The target is allophanate hydrolase subunit 1 from Teredinibacter turnerae.

Target sequence: MYKLEPIAANSAIVYITSPDPITATGVIQRLAAHLNRTFANQLTDYVPANRSLLLQFDSPQNCRLQPLNAAISQFFDHADETPDTASRLHEVPALYDGEDLHPVAQQTGLSVNEIIELHSGRVYTVVAVGFLPGFAYLSGLHKSLRLPRKITPRARVPQGSLAIAEEYSGVYPQASPGGWHLLGRVPIPLVSPFTDLKPGESPNHFAVGDQVKFRAITGADYVALGGRCGE

Starting minibinder sequence: MTREQRINEYKEKLDARILAAAPSLTDEELEYALRDSKRFVHNVFEFTDDEDDIDVAVDNWFDAQMQLIEESRQ

Folding the sequences together gives this model.
């Protein structure tokens, strides 16, 4: 089921009841496409998140909860359970040399090699993009790797840091403070410079609904792919 | 205040902060910042309801956004 809540005169949130974030993401993307077709020019933006969808209309007159609720209800009454194709599958090279790799091994009782195999052996789904510009929350982390955030976060997590916390994996697109456990480093950019973009392109490498699989690489490969030290 | 009202309040405050920086931004930079701020605010409430945590996250996001813009100009 779902709940529809107004936020402002021209916007509302749909909350999706779902057993997991990956299933919710698939439903949200199909719902967004349906509402975008149904309300076309009236719907100026929609923002997927973890188990919810923000809807923004061009005016309060076009953000009427009864027609919106009817359209959402009709979607769920006739929903095809076949998921839409994910937007993209990204193979992301990762050097598993993170400062927290051995501490995570101790906390989980796994060897470092087991951590790498469990982490890189999974296909993740981008369920939200937030926290920092271009930071994607990747759902699908193996249960054995699920740890709470660090009690004392780092003042500076370097750009490109591959990290885990709770049920998520993520890669820091820029340096920032952070309390996730650092497993490694990714040599590719997650946000493109605006000077590299064509009109209408997003600078974000990952979008909600994309899939990600990490490929473990060597230090030599990391450098060859443009990886930086200390950033 | 409802959760939804708090989301809207943070969005409006953050948008005002971005618009105050607008004279130094290109149209593309401004458009991205306003779109990503909407995404950020919507998503941060999925992970915490603690206003101190949200305030820190907002400051971190804003600084990261401005840094991204500055680095893109290099």
């Amino acid at each position: 089921m779902y709940k529809l809540e107004p936020i402002a005169a021209n916007s509302a949130i749909v909350y999706i009841t779902s057993p997991d974030p990956i299933t919710a993401t698939g439903v949200i993307q199909r719902l967004a496409a349906h509402l975008n077709r149904t309300f076309a020019n009236q719907l100026t933006d929609y923002v997927p998140a973890n188990r919810s969808l923000l809807l923004q209309f061009d005016s309060p007159q076009n953000c009427r909860l009864q027609p919106l609720n009817a359209a959402i209800s009709q979607f769920f009454d006739h929903a095809d359970e076949t998921p839409d194709t994910a937007s993209r599958l990204h193979e992301v090279p990762a050097l598993y040399d993170g400062e927290d790799l051995h501490p995570v091994a101790q906390q989980t009782g796994l060897s470092v090699n087991e951590i790498i195999e469990l982490h890189s052996g999974r296909v993740y789904t981008v369920v939200a993009v937030g926290f920092l510009p271009g930071f994607a929350y990747l759902s699908g982390l193996h249960k054995s790797l699920r740890l709470p955030r660090k009690i004392t976060p780092r003042a500076r997590v370097p750009q490109g840091s591959l990290a885990i916390a709770e049920e998520y994996s993520g890669v820091y697109p820029q340096a920032s403070p952070g309390g996730w456990h650092l497993l490694g480093r990714v040599p590719i950019p997650l946000v493109s410079p605006f000077t590299d973009l064509k009109p209408g392109e997003s600078p974000n490498h990952f979008a909600v609904g994309d899939q990600v699989k990490f490929r473990a690489i060597t230090g030599a490969d990391y450098v060859a792919l443009g990886g930086r030290c200390g950033e | 205040m409802t959760r939804e009202q708090r989301i809207n309040e943070y969005k409006e405050k953050l948008d005002a902060r971005i618009l105050a920086a607008a004279p130094s931004l290109t149209d593309e930079e401004l458009e991205y910042a306003l779109r990503d701020s909407k995404r950020f605010v919507h998503n941060v409430f999925e992970f915490t309801d603690d206003e101190d945590d949200i305030d820190v996250a907002v400051d971190n996001w804003f600084d990261a956004q401005m840094q991204l813009i500055e680095e893109s100009r290099q």

Every structure described here, and every rise, fall or lack of change in binding, is computed rather than measured.

## Step 1: K38F/F47L

Q: Up, down or flat: how does K38F/F47L affect predicted binding relative to the starting binder, our reference?

A: Down, so the reference stays. Binder Lys38 forms a salt bridge with target Asp45 and a hydrogen bond with target Gln56, and phenylalanine offers only packing in exchange. Binder Phe47 rests against target Tyr137 and Tyr168, while leucine reaches only the former. Either loss could be responsible.

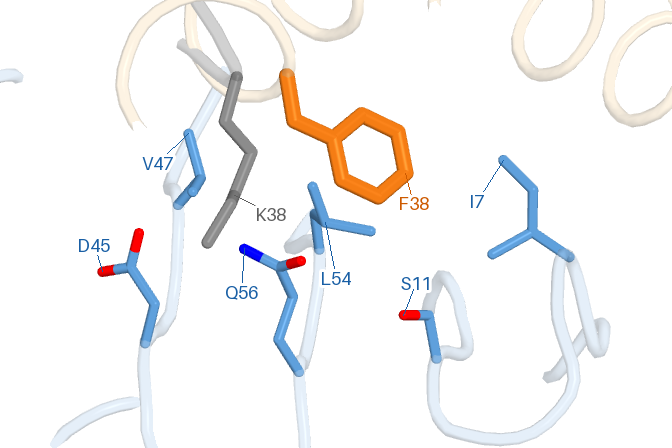
K38F, with the old side chain gray, the new one orange, and target residues including Asp45, Leu54 and Gln56 blue. The close-ups each come from a single predicted structure, whose polar contacts are dashed; the text counts only contacts that most of the models share.

## Step 2: Y32D/D36W/E46N/S72M

Q: Is the interaction with the target likely to be reinforced by Y32D/D36W/E46N/S72M?

A: No, it is likely to be severely undermined. In the reference, binder Tyr32 lies against target Pro133, Phe194 and Pro203, a nonpolar patch that probably suits a short, charged aspartate poorly. The variant cannot be placed reliably on the target, however, and the other mutations may share the blame.

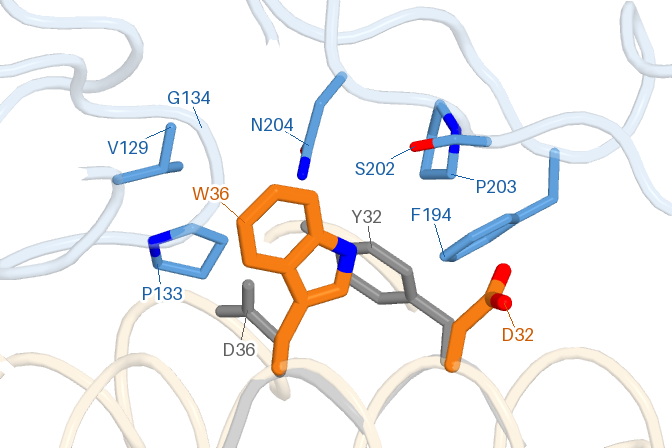
Y32D/D36W laid onto the reference pose, near target Pro133, Phe194, Pro203 and Asn204.

## Step 3: Y32S/D36V/H42L/E46S

Q: Is Y32S/D36V/H42L/E46S something I'd regret ordering, binding-wise?

A: Probably; predicted binding gets far worse. The binder gives up both the Tyr32 ring and His42, which nestles among target Ile13, Val47, Ala49 and Leu54 while hydrogen-bonding to target Ser52. A leucine side chain cannot make that bond. No trustworthy model emerges to show what the replacements do.

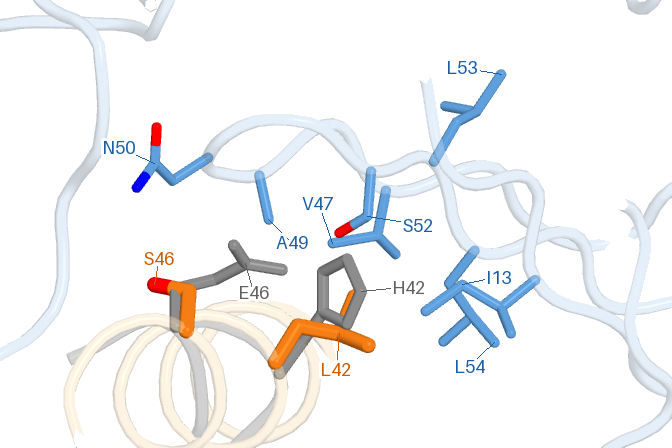
H42L/E46S with target Val47, Ala49, Asn50 and Ser52.

## Step 4: F47I/W61K

Q: Does F47I/W61K send predicted binding up, send it down or leave it flat?

A: Down. The binder loses Phe47 from beside the target's tyrosines, and Trp61 from target Leu132 and Pro133. The new arrangement is uncertain, but trading broad aromatic rings for a smaller branched group and a charge plausibly costs nonpolar contact.

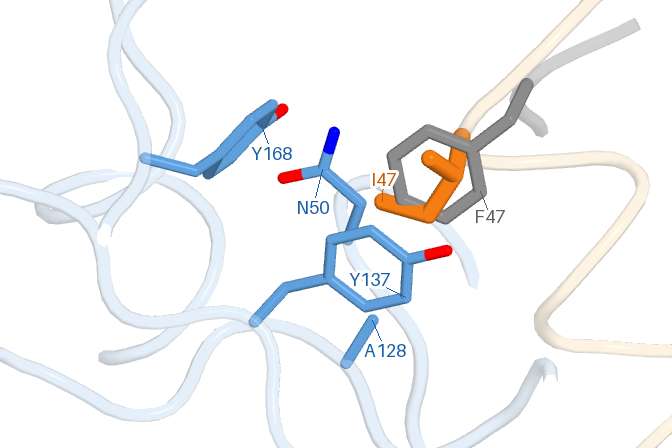
F47I with target Ala128, Tyr137 and Tyr168.

## Step 5: E4V/S72I

Q: Is E4V/S72I likely to reinforce the interaction?

A: No, it likely undermines it. Valine removes the negative charge of binder Glu4 from beside target Glu5, but also its hydrogen bond to target Tyr15. Binder Ile72 still touches target Pro193 and Phe194, without serine's bond to the latter's backbone. The lost bonds may outweigh any relief from charge repulsion.

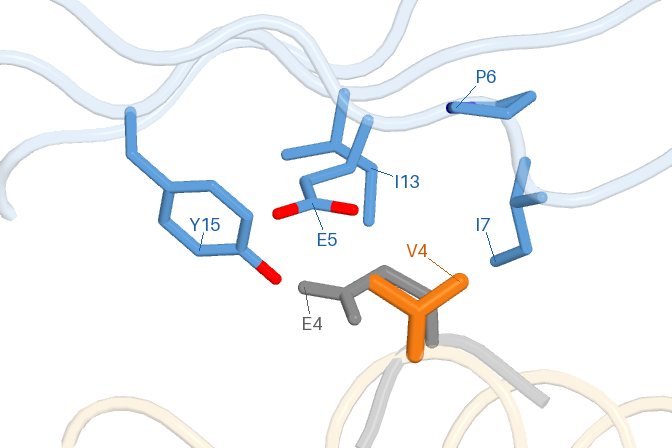
E4V with target Glu5, Ile7 and Tyr15.

## Step 6: H42N/L68K

Q: Would I regret ordering H42N/L68K?

A: Probably; binding is predicted to fall sharply. Asparagine lacks the ring that binder His42 uses for packing, and lysine puts a charge where binder Leu68 meets the greasy target residues Val191 and Phe194. Both look unfavorable, though the variant has no dependable docked structure to confirm it.

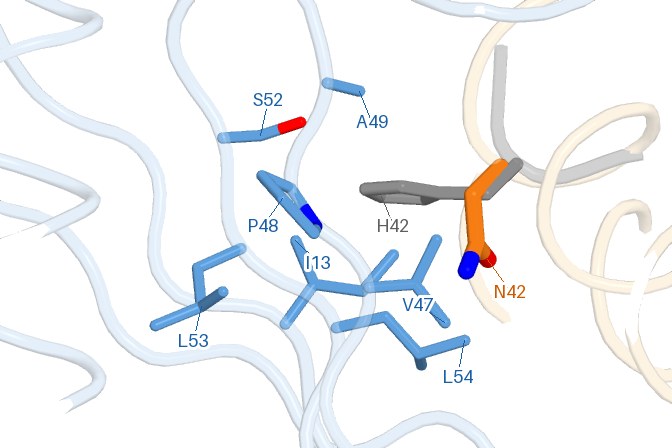
H42N laid onto the reference pose, near target Val47, Ala49, Ser52 and Leu54.

## Step 7: H42N/E46M

Q: Up, down or flat: what does H42N/E46M do to computed binding?

A: Down, by a lot. Binder His42 and Glu46, a helical turn apart, both hydrogen-bond to target Ser52 in the reference. Changing them together may loosen that whole patch, but the variant's position is too uncertain to read its contacts.

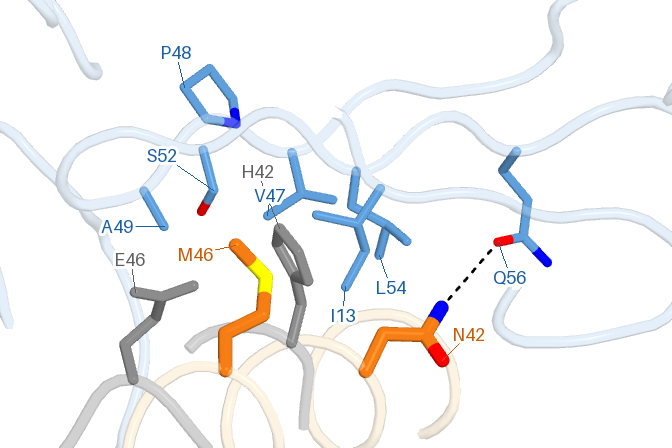
H42N/E46M with target Ile13, Val47, Ser52 and Leu54.

## Step 8: N8L/H42N

Q: Is the interaction likely to be strengthened by N8L/H42N?

A: No, likely weakened. Binder Leu8 keeps contact with target Ile7 and adds its neighbor Ala8. Binder Asn42 preserves the hydrogen bond to target Ser52 but loses histidine's packing against the surrounding strands. This suggests that the bond alone is not enough and that the ring matters too.

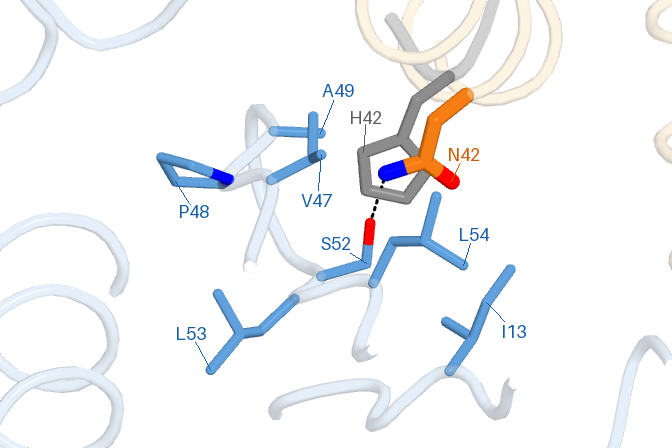
H42N with target Ile13, Val47, Ala49, Ser52 and Leu54.

## Step 9: K38E/F47V

Q: As far as binding goes, would I regret choosing K38E/F47V?

A: Probably; the prediction gets worse. Glutamate at binder position 38 would face target Asp45 with a like charge, and valine at 47 is probably too short to span target Tyr137 and Tyr168. Both ideas rest on the reference, since the variant's binding geometry is unresolved.

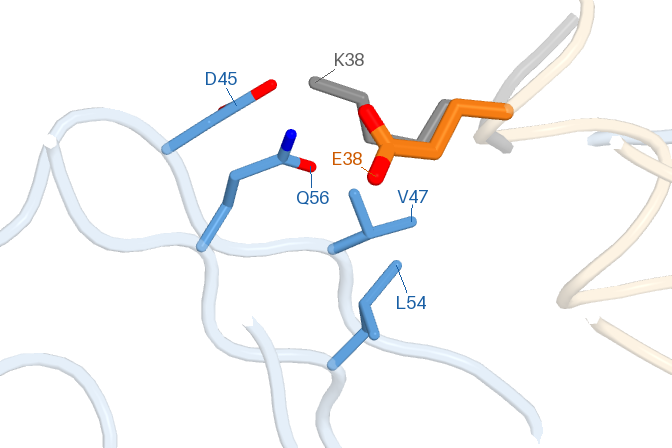
K38E with target Asp45, Val47, Leu54 and Gln56.

## Step 10: H42I/A64Y

Q: Up, down or flat: where does modelled binding go with H42I/A64Y?

A: Down. Binder Ile42 touches target Ala49 and Leu54 but loses the rest of histidine's contacts, including the bond to target Ser52. Binder Tyr64 gains packing around target Leu132 and Pro133, while alanine's backbone hydrogen bond with target Gln174 disappears. The extra bulk apparently does not repay these losses.

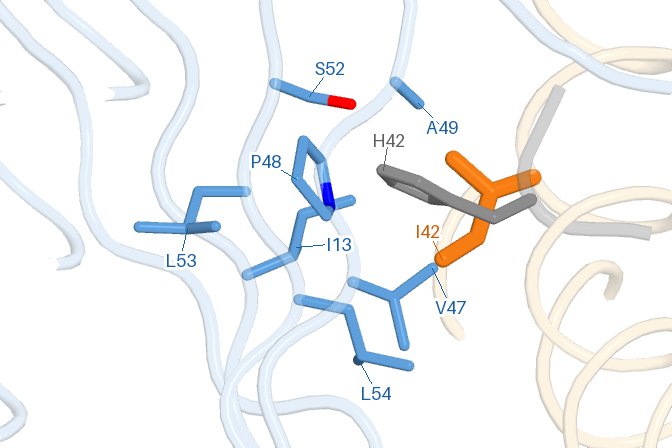
H42I with target Ala49, Ser52 and Leu54.

## Step 11: E4Y/E46Q

Q: Is E4Y/E46Q expected to reinforce the interaction?

A: No, it is expected to undermine it. Binder Tyr4 covers the same target residues as glutamate but lacks its hydrogen bond to target Tyr15. Binder Gln46 only grazes target Asn50 and Ser52. As in step 5, the lost bond at position 4 is a suspect, though neither step isolates it.

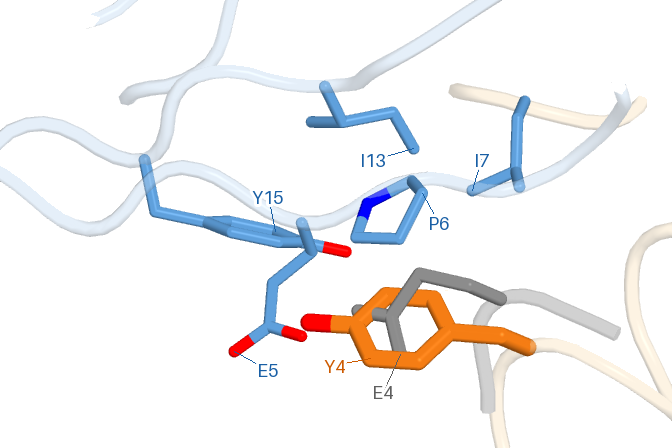
E4Y with target Glu5, Ile7 and Tyr15.

## Step 12: Y32F/Q67R

Q: Is Y32F/Q67R an order I'd regret?

A: Not really; predicted binding is about the same, and the reference stays. Binder Phe32 holds on to target Phe194 and Pro203 but lets go of target Pro133 and Asn204. Binder Arg67 hydrogen-bonds to target Gln174 and the backbone of target Ala175, where glutamine hardly made contact. A loss and a gain may cancel, or both may be small.

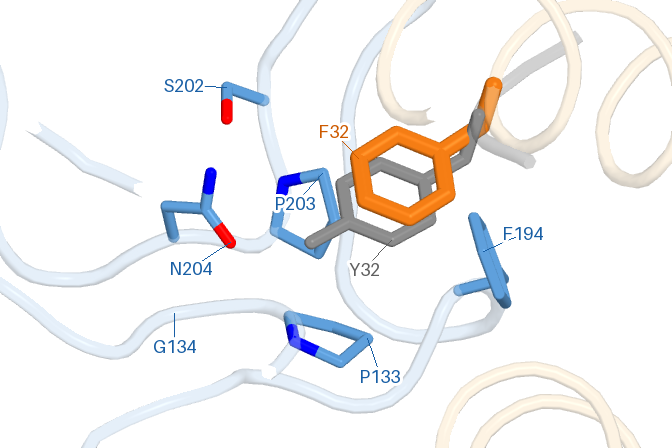
Y32F with target Pro133, Phe194, Pro203 and Asn204.

## Step 13: E29F/Y32R/N43S/N60L

Q: Up, down or flat: how does E29F/Y32R/N43S/N60L affect predicted binding?

A: Down, steeply. Binder Glu29, Asn43 and Asn60 originally touch target Phe194, Ala49 and Pro177 respectively, and no reliable complex reveals the new contacts. As in steps 2 and 3, a large fall accompanies losing the ring at binder position 32. That hints at a need for an aromatic group, though other mutations come along each time.

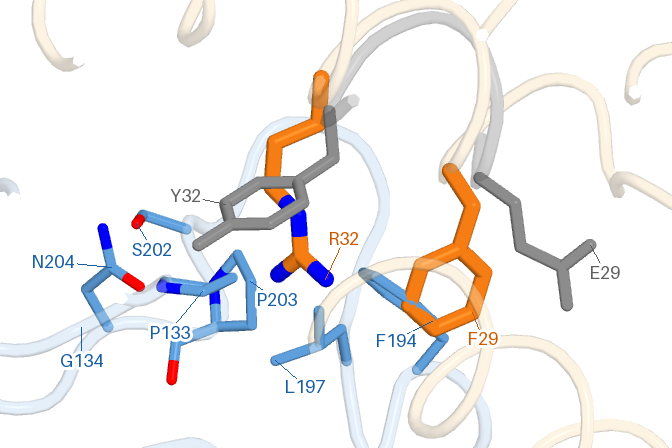
E29F/Y32R laid onto the reference pose, near target Pro133, Phe194 and Pro203.

## Step 14: R3I/E46D

Q: Is the interaction likely to be reinforced by R3I/E46D?

A: No, likely left about as is, and neither mutation is kept. Binder Ile3 drops arginine's hydrogen bond to target Tyr15. The shorter binder Asp46 still touches target Asn50 but no longer bonds to target Ser52. Neither of these bonds seems essential.

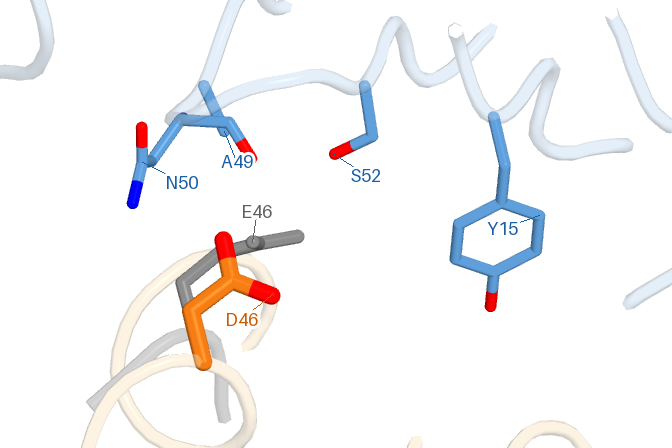
E46D with target Tyr15, Ala49, Asn50 and Ser52.

## Step 15: R35K/N43I

Q: Binding-wise, would I regret ordering R35K/N43I?

A: No, it improves predicted binding and becomes the reference. Binder Asn43 touches only target Ala49, whereas isoleucine also reaches target Ala128, Gly130 and Phe131. Binder Lys35 just brushes target Asp45, where arginine had no lasting contact.

Filling a nonpolar patch from position 43 is the likelier cause, although it is not tested alone. The gain comes even as binder Lys38 loses its salt bridge and hydrogen bond.

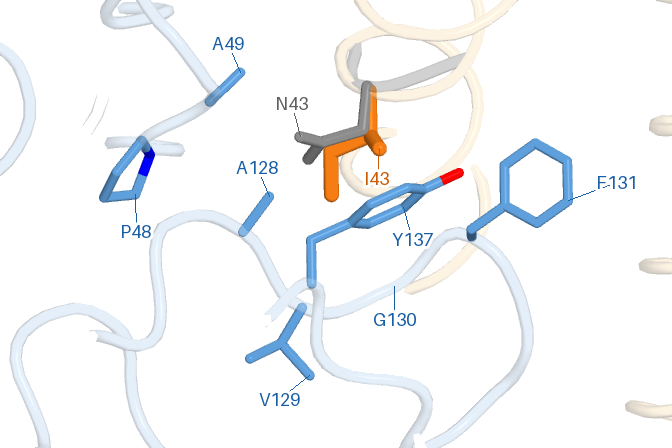
N43I with target Ala49, Ala128, Gly130 and Phe131.

## Step 16: Q65L/Q67R

Q: Up, down or flat: what does adding Q65L/Q67R do to predicted binding?

A: Up, and both mutations join the reference. Binder Leu65 sits against target Pro133 as glutamine did, perhaps matching the nonpolar ring better. Binder Arg67 turns a glancing contact into a hydrogen bond with the backbone of target Ala175. Q67R also appears in the neutral step 12, with a different partner and reference, so its own share is unclear.

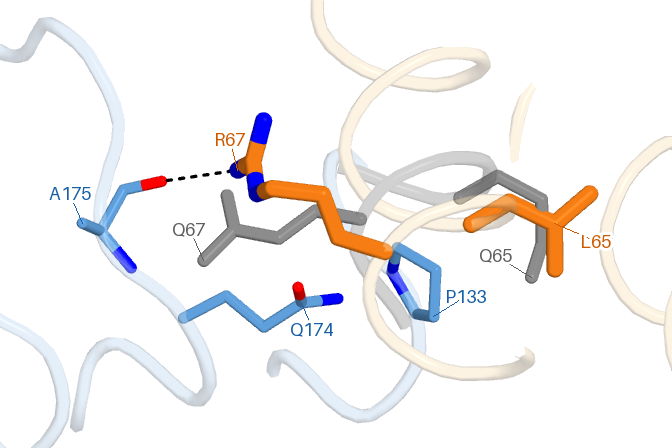
Q65L/Q67R with target Pro133, Gln174 and Ala175.

## Step 17: F40M/F47M

Q: Is F40M/F47M likely to tighten the interaction?

A: No, it likely loosens it, so the reference stays. Binder Met40 still meets target Phe131, and binder Met47 still meets target Tyr137 and Tyr168, though a backbone hydrogen bond with target Arg149 is lost. Binder His42 also loses its bond to the backbone of target Val47. Flexible methionines may fit these aromatic partners less well than rigid rings do.

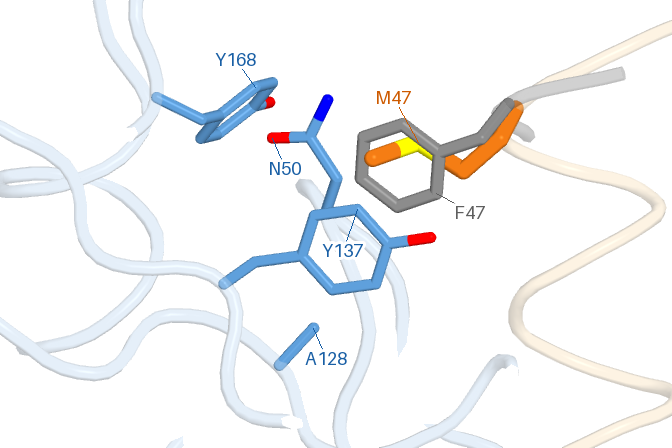
F47M with target Ala128, Tyr137 and Tyr168.

## Step 18: R3K/E46K/I54V/D59E

Q: Is R3K/E46K/I54V/D59E something I'd regret ordering?

A: No, binding is predicted to improve, and this becomes the reference. Binder Glu46 only leans on target Asn50 in the preceding reference, while lysine donates hydrogen bonds to that residue's backbone and to target Ser52. Binder position 3 still only skims target Tyr15, and binder positions 54 and 59 make no persistent contact before or after. E46K is the most visible explanation, but the others may contribute.

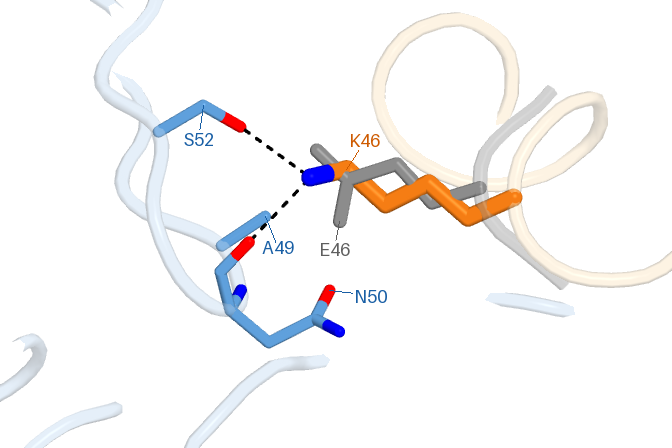
E46K with target Ala49, Asn50 and Ser52.

## The resulting design

The best design comes from step 18 and carries R3K/R35K/N43I/E46K/I54V/D59E/Q65L/Q67R. It is predicted to bind far better than the starting binder, with a confidently modelled interface.

Final sequence: MTKEQRINEYKEKLDARILAAAPSLTDEELEYALKDSKRFVHIVFKFTDDEDDVDVAVENWFDALMRLIEESRQ

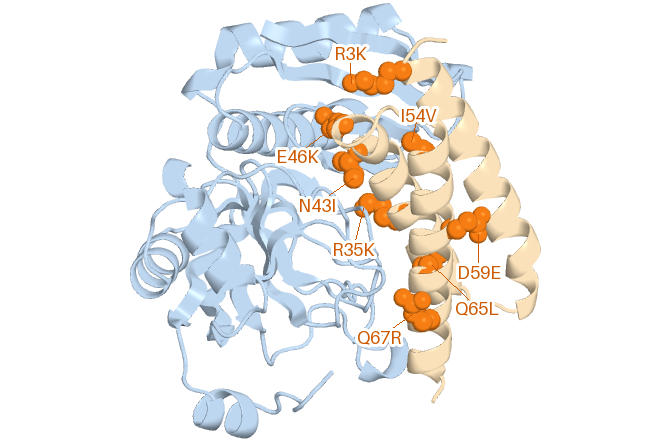
The final complex, with the target pale blue, the binder pale orange and side chains that differ from the start as orange spheres.

## What this target wants

On the binder's second helix, the predictions favor an aromatic ring at 32 against target Phe194 and Pro203, and phenylalanines at 40 and 47 against target Phe131, Tyr137 and Tyr168. They favor histidine at 42, which combines packing with a hydrogen bond to target Ser52, and a nonpolar isoleucine at 43 beside target Gly130. Lysine appears to suit binder position 46 as a hydrogen-bond donor, and binder Lys35 and Lys38 both pair with target Asp45 in the final model.

On the third helix, the favored design covers target Leu132, Pro133, Val191 and Phe194 with the binder's hydrophobic Trp61, Leu65 and Leu68. Binder Ala64, Arg67 and Ser72 add hydrogen bonds, as does Glu4 on the first helix.

The predictions argue against removing the aromatic rings, replacing binder His42, putting charges at binder positions 32, 61 or 68, or trading the hydrogen bonds at 4 and 72 for packing alone. Because every step combines mutations, each of these preferences remains an inference.